Reading the mutations in a minibinder design

The target is a putative pterin-4-alpha-carbinolamine dehydratase from Chloroflexota.

Target sequence: MATTTKAKPKKTTTEAKDAKKAAPPIRKAMTDEAVAKALKTLHGWAHKNDTIEKTYSFKDYLDGLAFATTVGTIAQGFDHHPDILIKWRKVTVTFSTHDADNKVTATDIKVAEAIEALPYKPEG

Starting minibinder sequence: MFEKFVEKLLKKFLKALKKIIKKMKKGLKKKDFKKILKKLLKALKDKKEKDKLIDYGLEQFDNVKDNPFLMQGFLASIMLAIIQIEKNN

Structure prediction before any mutation:
């Protein structure tokens, strides 16, 4: 019956951001299979506990801070924000979409792709 | 309208990063840095704010010119400043 309908359609409108046009449904949870397929081209990104995540390594703390700032700026450009964990020589970037029951969405993949398109990355 | 501005600015930012990192591999010159910075700052409507950020960027050039992570982070900070300035306009 209707019990397989995912948790009721969320009011996941980014209210202020989508007023211009009918909001497209951009924050729909992906299946595990869809995530796995998307990650085939996102080297180093892993599907973990309904998130996608990558850890980057650096020579020193300052390089990691600068990288984290760049990542955060890209995320702000998408208005879609990851968790960023900054350790001594590592930065872990973790995406999920709160409005999609904290699961991975196409937007998470899109922002991860933008990060991977950076012209200078660690361990490169 | 503002969302479209930020979206376009992000694309310009990413292009600026590609250009500047490429030039850094060959020994980035201050004039090339200025040109790339000015192109990014065309997004600002206010000429006075634009000129301030150009001058600031040139003052920091020697501090960031040799570290690609710092250069990317610096240009990211410029993008964030543009967002904030235009949000208030």
């Amino acid at each position: 019956m209707a019990t397989t309908t995912k948790a009721k359609p969320k009011k996941t409108t980014t209210e202020a951001k989508d007023a211009k046009k009918a909001a497209p449904p951009i924050r729909k949870a992906m299946t595990d299979e869809a995530v796995a397929k998307a990650l085939k081209t996102l080297h180093g990104w892993a599907h973990k506990n309904d998130t996608i995540e990558k850890t980057y390594s650096f020579k020193d703390y300052l390089d990691g801070l600068a990288f984290a700032t760049t990542v955060g700026t890209i995320a702000q450009g998408f208005d879609h924000h990851p968790d960023i964990l900054i350790k001594w020589r590592k930065v872990t970037v973790t995406f999920s979409t709160h409005d999609a029951d904290n699961k991975v969405t196409a937007t998470d993949i899109k922002v991860a792709e933008a990060i991977e398109a950076l012209p200078y990355k660690p361990e490169g | 309208m503002f969302e479209k501005f930020v979206e376009k600015l992000l694309k310009k930012f990413l292009k600026a990063l590609k250009k500047i990192i490429k030039k850094m591999k060959k020994g980035l010159k201050k004039k090339d840095f200025k040109k790339i910075l000015k192109k990014l700052l065309k997004a600002l409507k206010d000429k006075k704010e634009k000129d301030k950020l150009i001058d600031y960027g040139l003052e920091q050039f020697d501090n960031v010119k040799d570290n690609p992570f710092l250069m990317q982070g610096f240009l990211a900070s410029i993008m964030l400043a543009i967002i904030q300035i235009e949000k208030n306009n």

All structures and binding effects here are computed predictions, and none was measured experimentally.

Q: Round 1 makes the binder mutations Glu3Asp in helix 1 and Gln72Glu and Gly73Ala in helix 4. Glu3 grazes target Ala16, Gln72 hydrogen-bonds to the backbone of target Tyr120, and the Gly73 backbone hydrogen-bonds to target Thr70. What follows?

A: The set is predicted to be strongly deleterious, so the starting design remains the current lead. No reliable binding arrangement emerges. A new charge or a crowding methyl group could be responsible, but their effects cannot be separated.

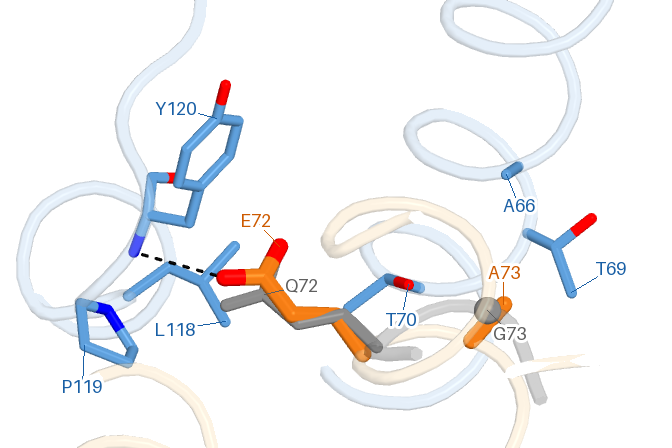
Gln72Glu and Gly73Ala near target Thr70 and Tyr120, with old side chains gray, new ones orange and target residues blue. In every panel, a dashed line is a polar contact in that particular model; the description keeps to bonds found in a majority of the models.

Q: Round 2 combines Leu10Val, Leu17Phe and Leu80Phe. In helix 1, Leu10 touches target Gly77 and Phe78, and Leu17 meets target Pro119. In helix 4, Leu80 rests on target Thr73. How do these nonpolar swaps fare?

A: Their predicted effect is severely deleterious. The binder cannot be placed with confidence, which suggests that shape matters as well as hydrophobicity.

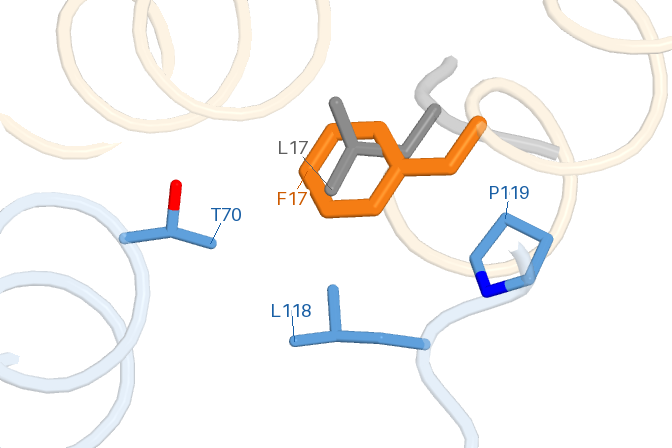
Leu17Phe beside target Thr70, Leu118 and Pro119.

Q: Binder Leu70, early in helix 4, lies against target Leu62. What does Leu70Ile do in round 3?

A: It is predicted to be strongly deleterious. Ile70 still touches target Leu62, so the contacts do not explain the result.

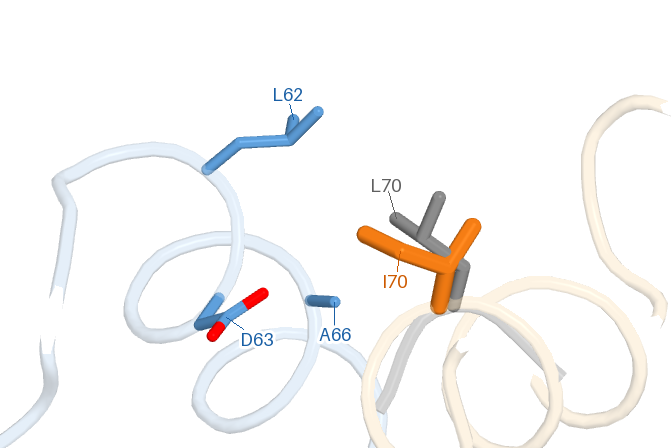
Leu70Ile with target Leu62, Asp63 and Ala66.

Q: Round 4 joins Leu10Tyr, Lys50Arg and Leu70Ile. Leu10 meets target Gly77 and Phe78, Lys50 in helix 3 has no lasting target contact, and Leu70 meets target Leu62. What is the combined effect?

A: It is predicted to be beneficial, and all three mutations enter the current lead. Tyr10 lies against target Ile74, Phe78 and Ala114 and hydrogen-bonds to the Ala114 backbone. Arg50 forms no stable target contact, and Ile70 stays on target Leu62.

The binder also shifts. Its Glu7 gains a salt bridge to target Lys110, Val6 moves from target Gly77 to Phe78, Phe13 moves from target Thr73 to Leu118, and Leu14 leaves target Ile74. Tyrosine plausibly helps by pairing a nonpolar ring with a hydrogen-bonding hydroxyl, though this round does not isolate it.

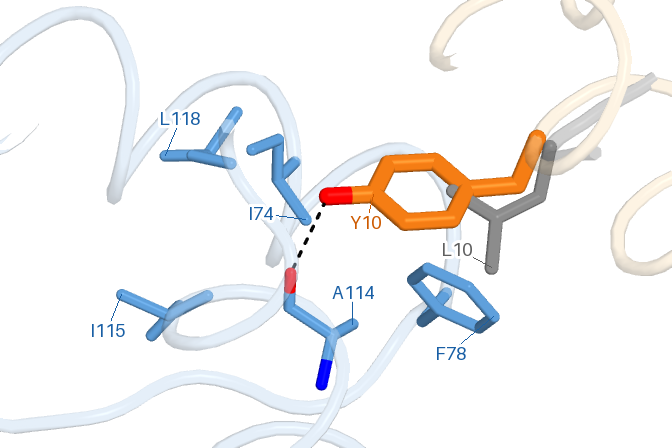
Leu10Tyr among target Ile74, Phe78 and Ala114, with the old binder overlaid on the new pose.

Q: Round 5 brings Leu14Met, Met79Glu and Ile83Leu. Leu14 in helix 1 now contacts target Ala117 and Leu118. In helix 4, Met79 brushes target Ile74 and Ile83 sits on target Gly77. Does this help?

A: The trio is predicted to be highly deleterious. Met14 keeps the same partners, while Glu79 and Leu83 only graze target Thr73 and Gly77, respectively. Binder Val6 returns from target Phe78 to Gly77, and binder Ala76 gains target Thr70. The cost may come from losing the Glu7 salt bridge and Tyr10's contact with target Ile74.

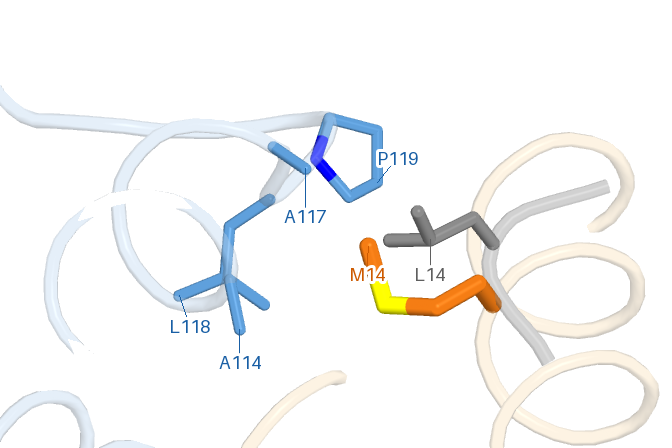
Leu14Met next to target Ala117 and Leu118.

Q: Round 6 tries Ile21Val, Pro68Asp and Phe69Lys. Ile21 in helix 1 touches target Pro119 and Tyr120. At the start of helix 4, Pro68 meets target Tyr120, and Phe69 nestles among target Phe58, Asp63, Phe67, Tyr120, Lys121 and Pro122. What happens?

A: The prediction is strongly deleterious, with no dependable pose. Charged side chains probably suit this aromatic patch poorly, though no single mutation can be blamed.

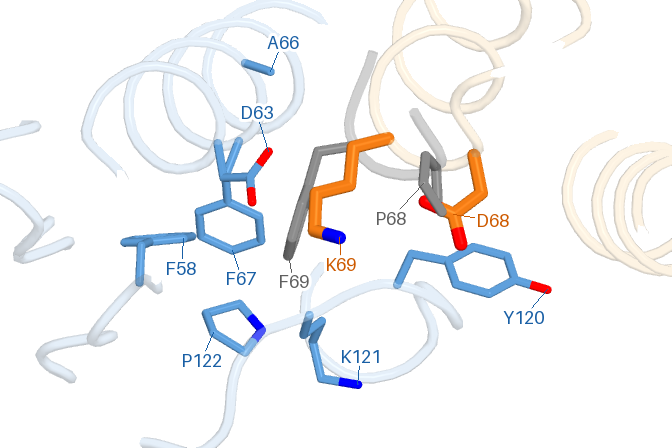
Phe69Lys and Pro68Asp near target Phe58, Phe67 and Tyr120.

Q: Binder Glu7 pairs with target Lys110, Leu17 touches target Pro119, and Ala76 in helix 4 faces target Thr73. How does round 7 fare with Glu7Asp, Leu17Ala and Ala76Lys?

A: Together they are predicted to be severely deleterious, and the binder's placement becomes uncertain. Lysine may not fit where alanine sits, or aspartate may fall short of the salt bridge.

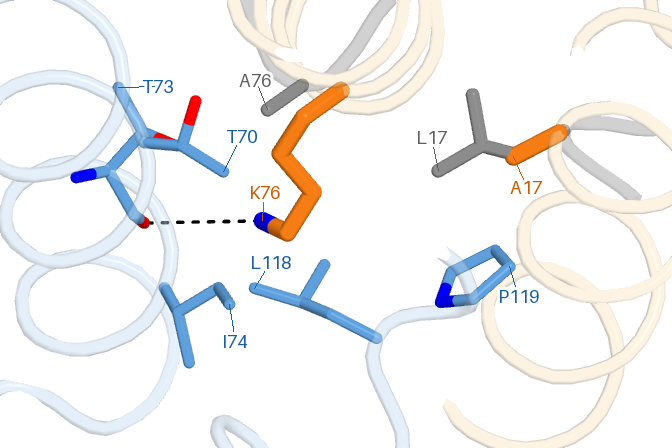
Ala76Lys and Leu17Ala with target Thr70, Thr73 and Pro119.

Q: Round 8 makes only Pro68Asn, where the binder's proline ring leans on target Tyr120. Can asparagine take its place?

A: The swap is predicted to be strongly deleterious and yields no trustworthy complex. Proline may both steady the start of helix 4 and offer a nonpolar face to the tyrosine.

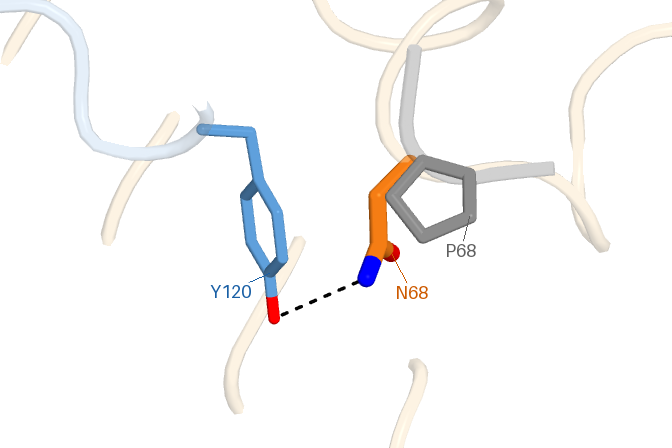
Pro68Asn beside target Tyr120.

Q: Binder Gln72 lies against target Leu118 and Tyr120 and hydrogen-bonds to the latter's backbone. What comes of Gln72Met in round 9?

A: A large deleterious effect is predicted, without a settled pose. Methionine is similar in length but lacks the amide, so the hydrogen bond probably matters. Glutamate in round 1 could not donate such a bond either.

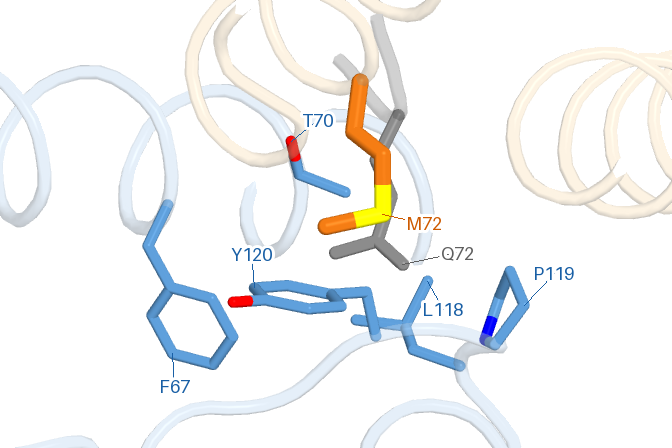
Gln72Met near target Leu118, Pro119 and Tyr120.

Q: Round 10 tests Tyr10Trp. Binder Tyr10 touches target Ile74, Phe78 and Ala114 and bonds to the Ala114 backbone. What does a larger ring do?

A: It is predicted to be deleterious. Trp10 keeps those neighbors but loses the hydrogen bond, and binder Phe13 and Leu14 both leave target Leu118. The extra bulk may nudge helix 1 out of place.

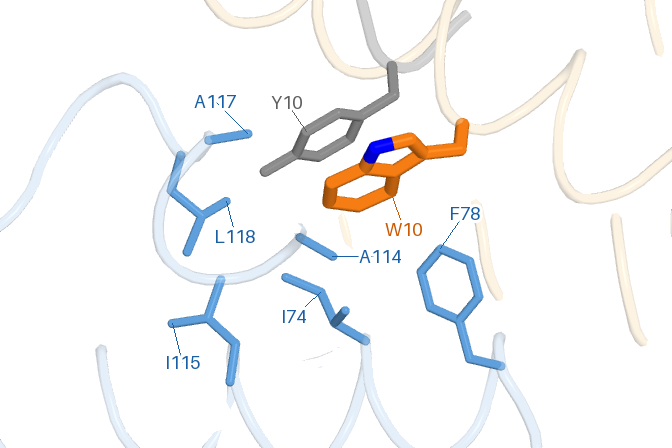
Tyr10Trp among target Ile74, Phe78, Ala114 and Leu118.

Q: Round 11 puts Tyr10Gln at the same site by target Phe78 and Ala114. Does an amide serve in place of the ring and hydroxyl?

A: Glutamine is predicted to be highly deleterious, leaving the binder without a reliable position. The ability to hydrogen-bond seems insufficient without a nonpolar surface.

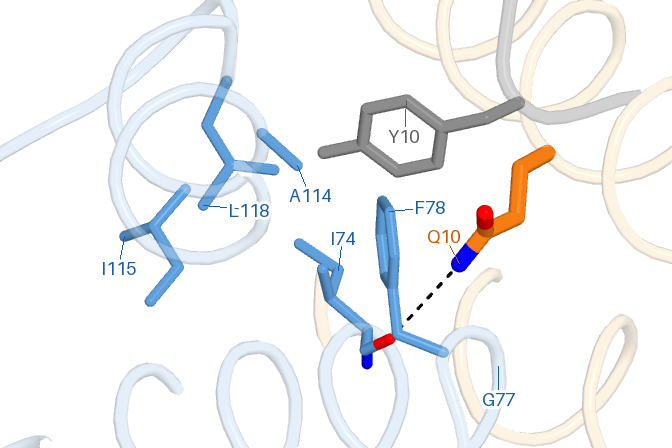
Tyr10Gln with target Ile74, Phe78 and Ala114.

Q: Binder Ala76 rests against target Thr73. How does Ala76Thr turn out in round 12?

A: The mutation is predicted to be strongly deleterious. Thr76 reaches target Thr70 as well as Thr73, but binder Phe13 loses target Leu118. A branched side chain may wedge the surfaces apart, so an added contact need not be a gain.

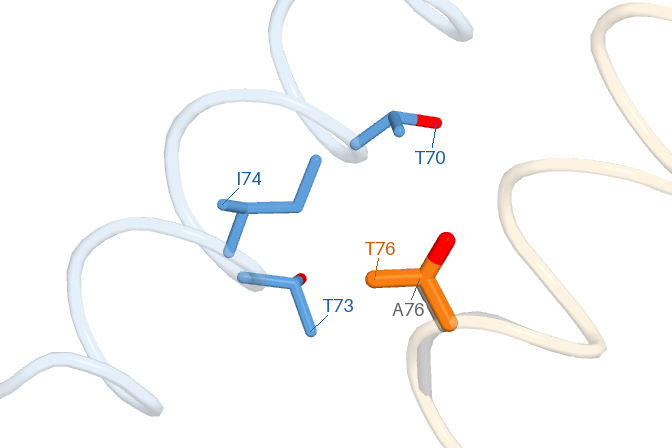
Ala76Thr facing target Thr70, Thr73 and Ile74.

Q: Round 13 makes Glu7Tyr in helix 1, replacing the salt-bridge partner of target Lys110. What is the result?

A: It is predicted to be deleterious. Tyr7 touches target Phe78 and Lys110 and hydrogen-bonds to the lysine, but this apparently does not make up for the lost charge pairing.

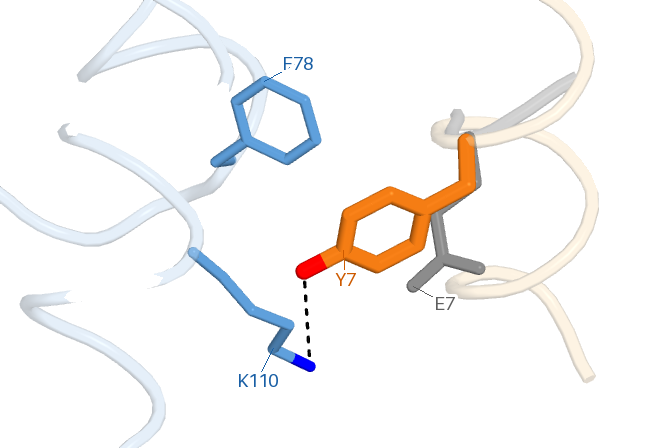
Glu7Tyr beside target Phe78 and Lys110.

Q: Binder Leu80 covers target Thr73 and Gln76. What does Leu80Gln bring in round 14?

A: The predicted effect is severely deleterious. Gln80 keeps target Gln76 and hydrogen-bonds to the backbone of target Gly77, but gives up Thr73. Leucine's nonpolar packing seems worth more than the new bond.

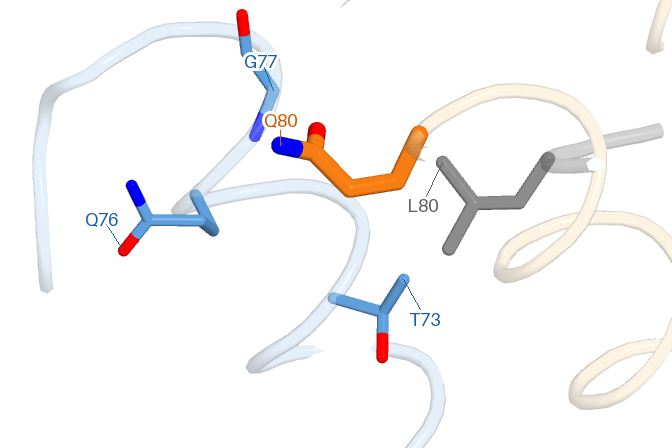
Leu80Gln near target Thr73, Gln76 and Gly77.

Q: Round 15 replaces the same leucine over target Thr73 and Gln76, this time as Leu80Pro. How does proline compare?

A: It too is predicted to be strongly deleterious. Pro80 retains only target Thr73, and because proline lacks a backbone amide hydrogen, it may also distort helix 4.

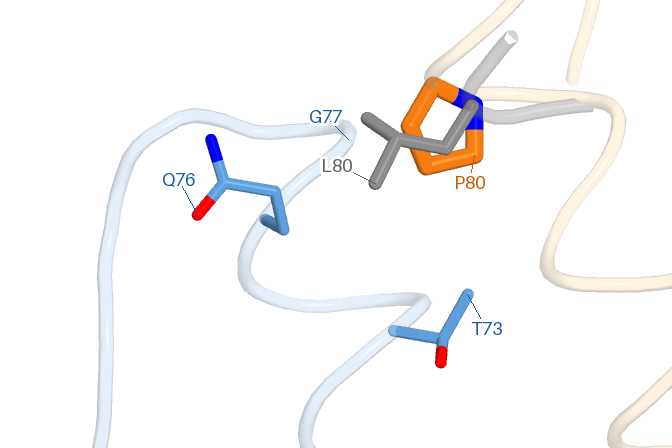
Leu80Pro by target Thr73, Gln76 and Gly77, with the old binder overlaid on the new pose.

Q: Round 16 takes Leu17Ala alone, shortening the helix 1 side chain that meets target Pro119. What happens?

A: This is predicted to be beneficial, and Ala17 joins the current lead. It still touches target Pro119, so the contacts give no clear reason, though alanine may relieve crowding while favoring the helix. The round 7 result therefore probably involves its companion mutations.

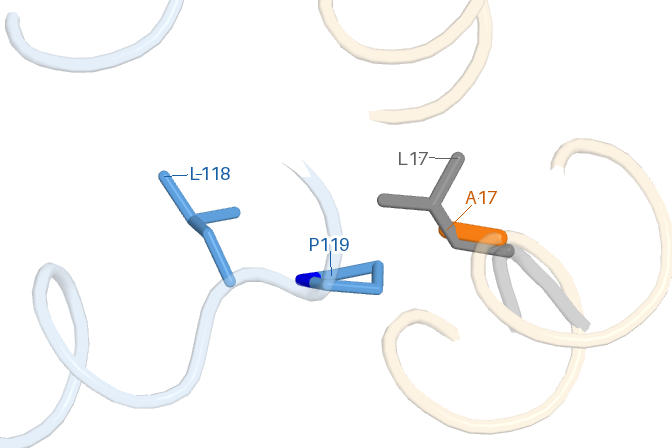
Leu17Ala next to target Leu118 and Pro119.

Q: Binder Phe69 sits among target Phe58, Asp63, Phe67 and the Tyr120 to Pro122 loop. How does Phe69Leu fare in round 17?

A: A strongly deleterious effect is predicted. Leu69 no longer reaches target Lys121 or Pro122, though it keeps the other partners. The pocket appears to need the breadth of an aromatic ring.

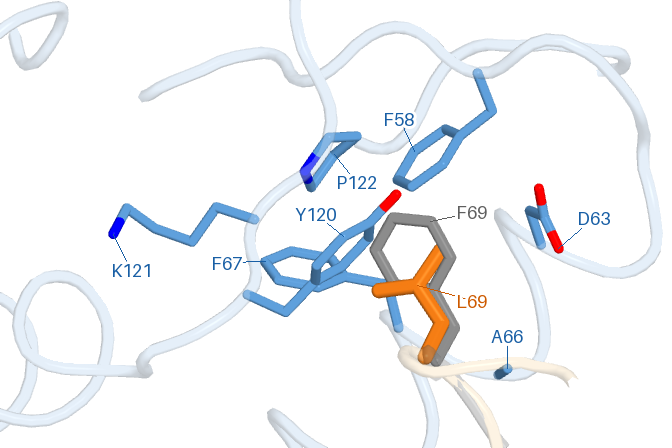
Phe69Leu among target Phe58, Phe67, Tyr120, Lys121 and Pro122.

Q: Round 18 makes Tyr10Val, where the binder's tyrosine spans target Ile74, Phe78 and Ala114. What does a compact nonpolar residue do?

A: Valine is predicted to be deleterious. It touches only target Phe78 and loses the hydrogen bond. Binder Phe13 picks up target Ile74, while binder Ile70 leaves target Leu62. Valine is probably too short to span the site.

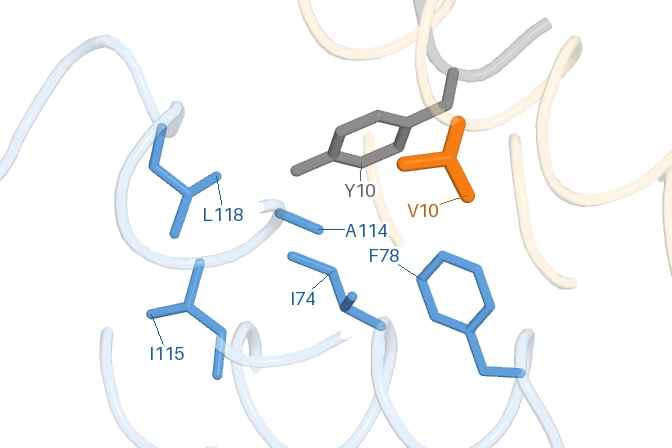
Tyr10Val near target Ile74, Phe78 and Ala114.

Q: In round 19, Tyr10Ala puts a methyl group in place of the ring that meets target Ile74, Phe78 and Ala114. What follows?

A: The mutation is predicted to be severely deleterious, and no credible pose remains. Alanine presumably lacks even the partial nonpolar contact that valine supplies.

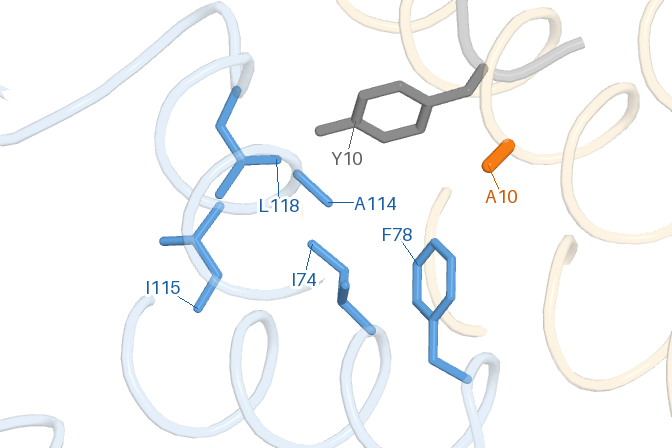
Tyr10Ala with target Ile74, Phe78 and Ala114.

The best design is the lead from round 16, carrying Leu10Tyr, Leu17Ala, Lys50Arg and Leu70Ile. It is predicted to be far better than the start, and its interface is modelled with confidence.

Final sequence: MFEKFVEKLYKKFLKAAKKIIKKMKKGLKKKDFKKILKKLLKALKDKKERDKLIDYGLEQFDNVKDNPFIMQGFLASIMLAIIQIEKNN

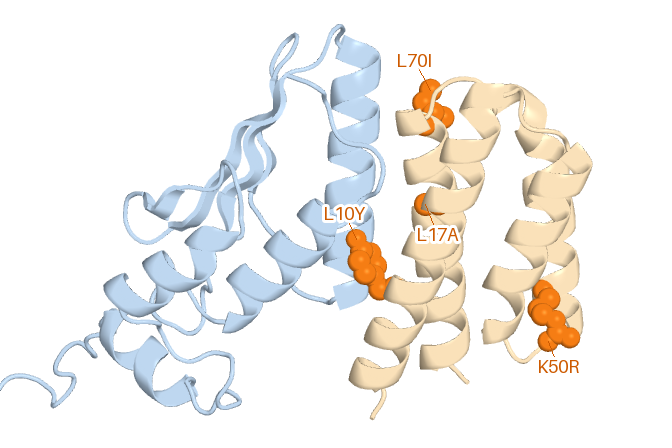
The final complex, with the target pale blue, the binder pale orange and side chains that differ from the start as orange spheres.

On binder helix 1, the predictions favor tyrosine at position 10, lying against target Ile74 and Phe78 and bonding to the backbone of target Ala114. They also favor glutamate at 7 opposite target Lys110 and a small alanine at 17 against target Pro119.

On helix 4, they favor proline at 68 against target Tyr120, phenylalanine at 69 in the aromatic pocket, and glutamine at 72 for the Tyr120 backbone. Alanine at 76 and leucine at 80 suit the surface around target Thr73. Binder Gly73 may also need to stay small, though it is never changed alone, and neither Arg50 nor Ile70 is shown to help by itself.

The predictions argue against shrinking the binder's rings at 10 and 69, enlarging position 76, placing proline within helix 4 at 80, or trading nonpolar packing for a polar side chain, even one that gains a hydrogen bond.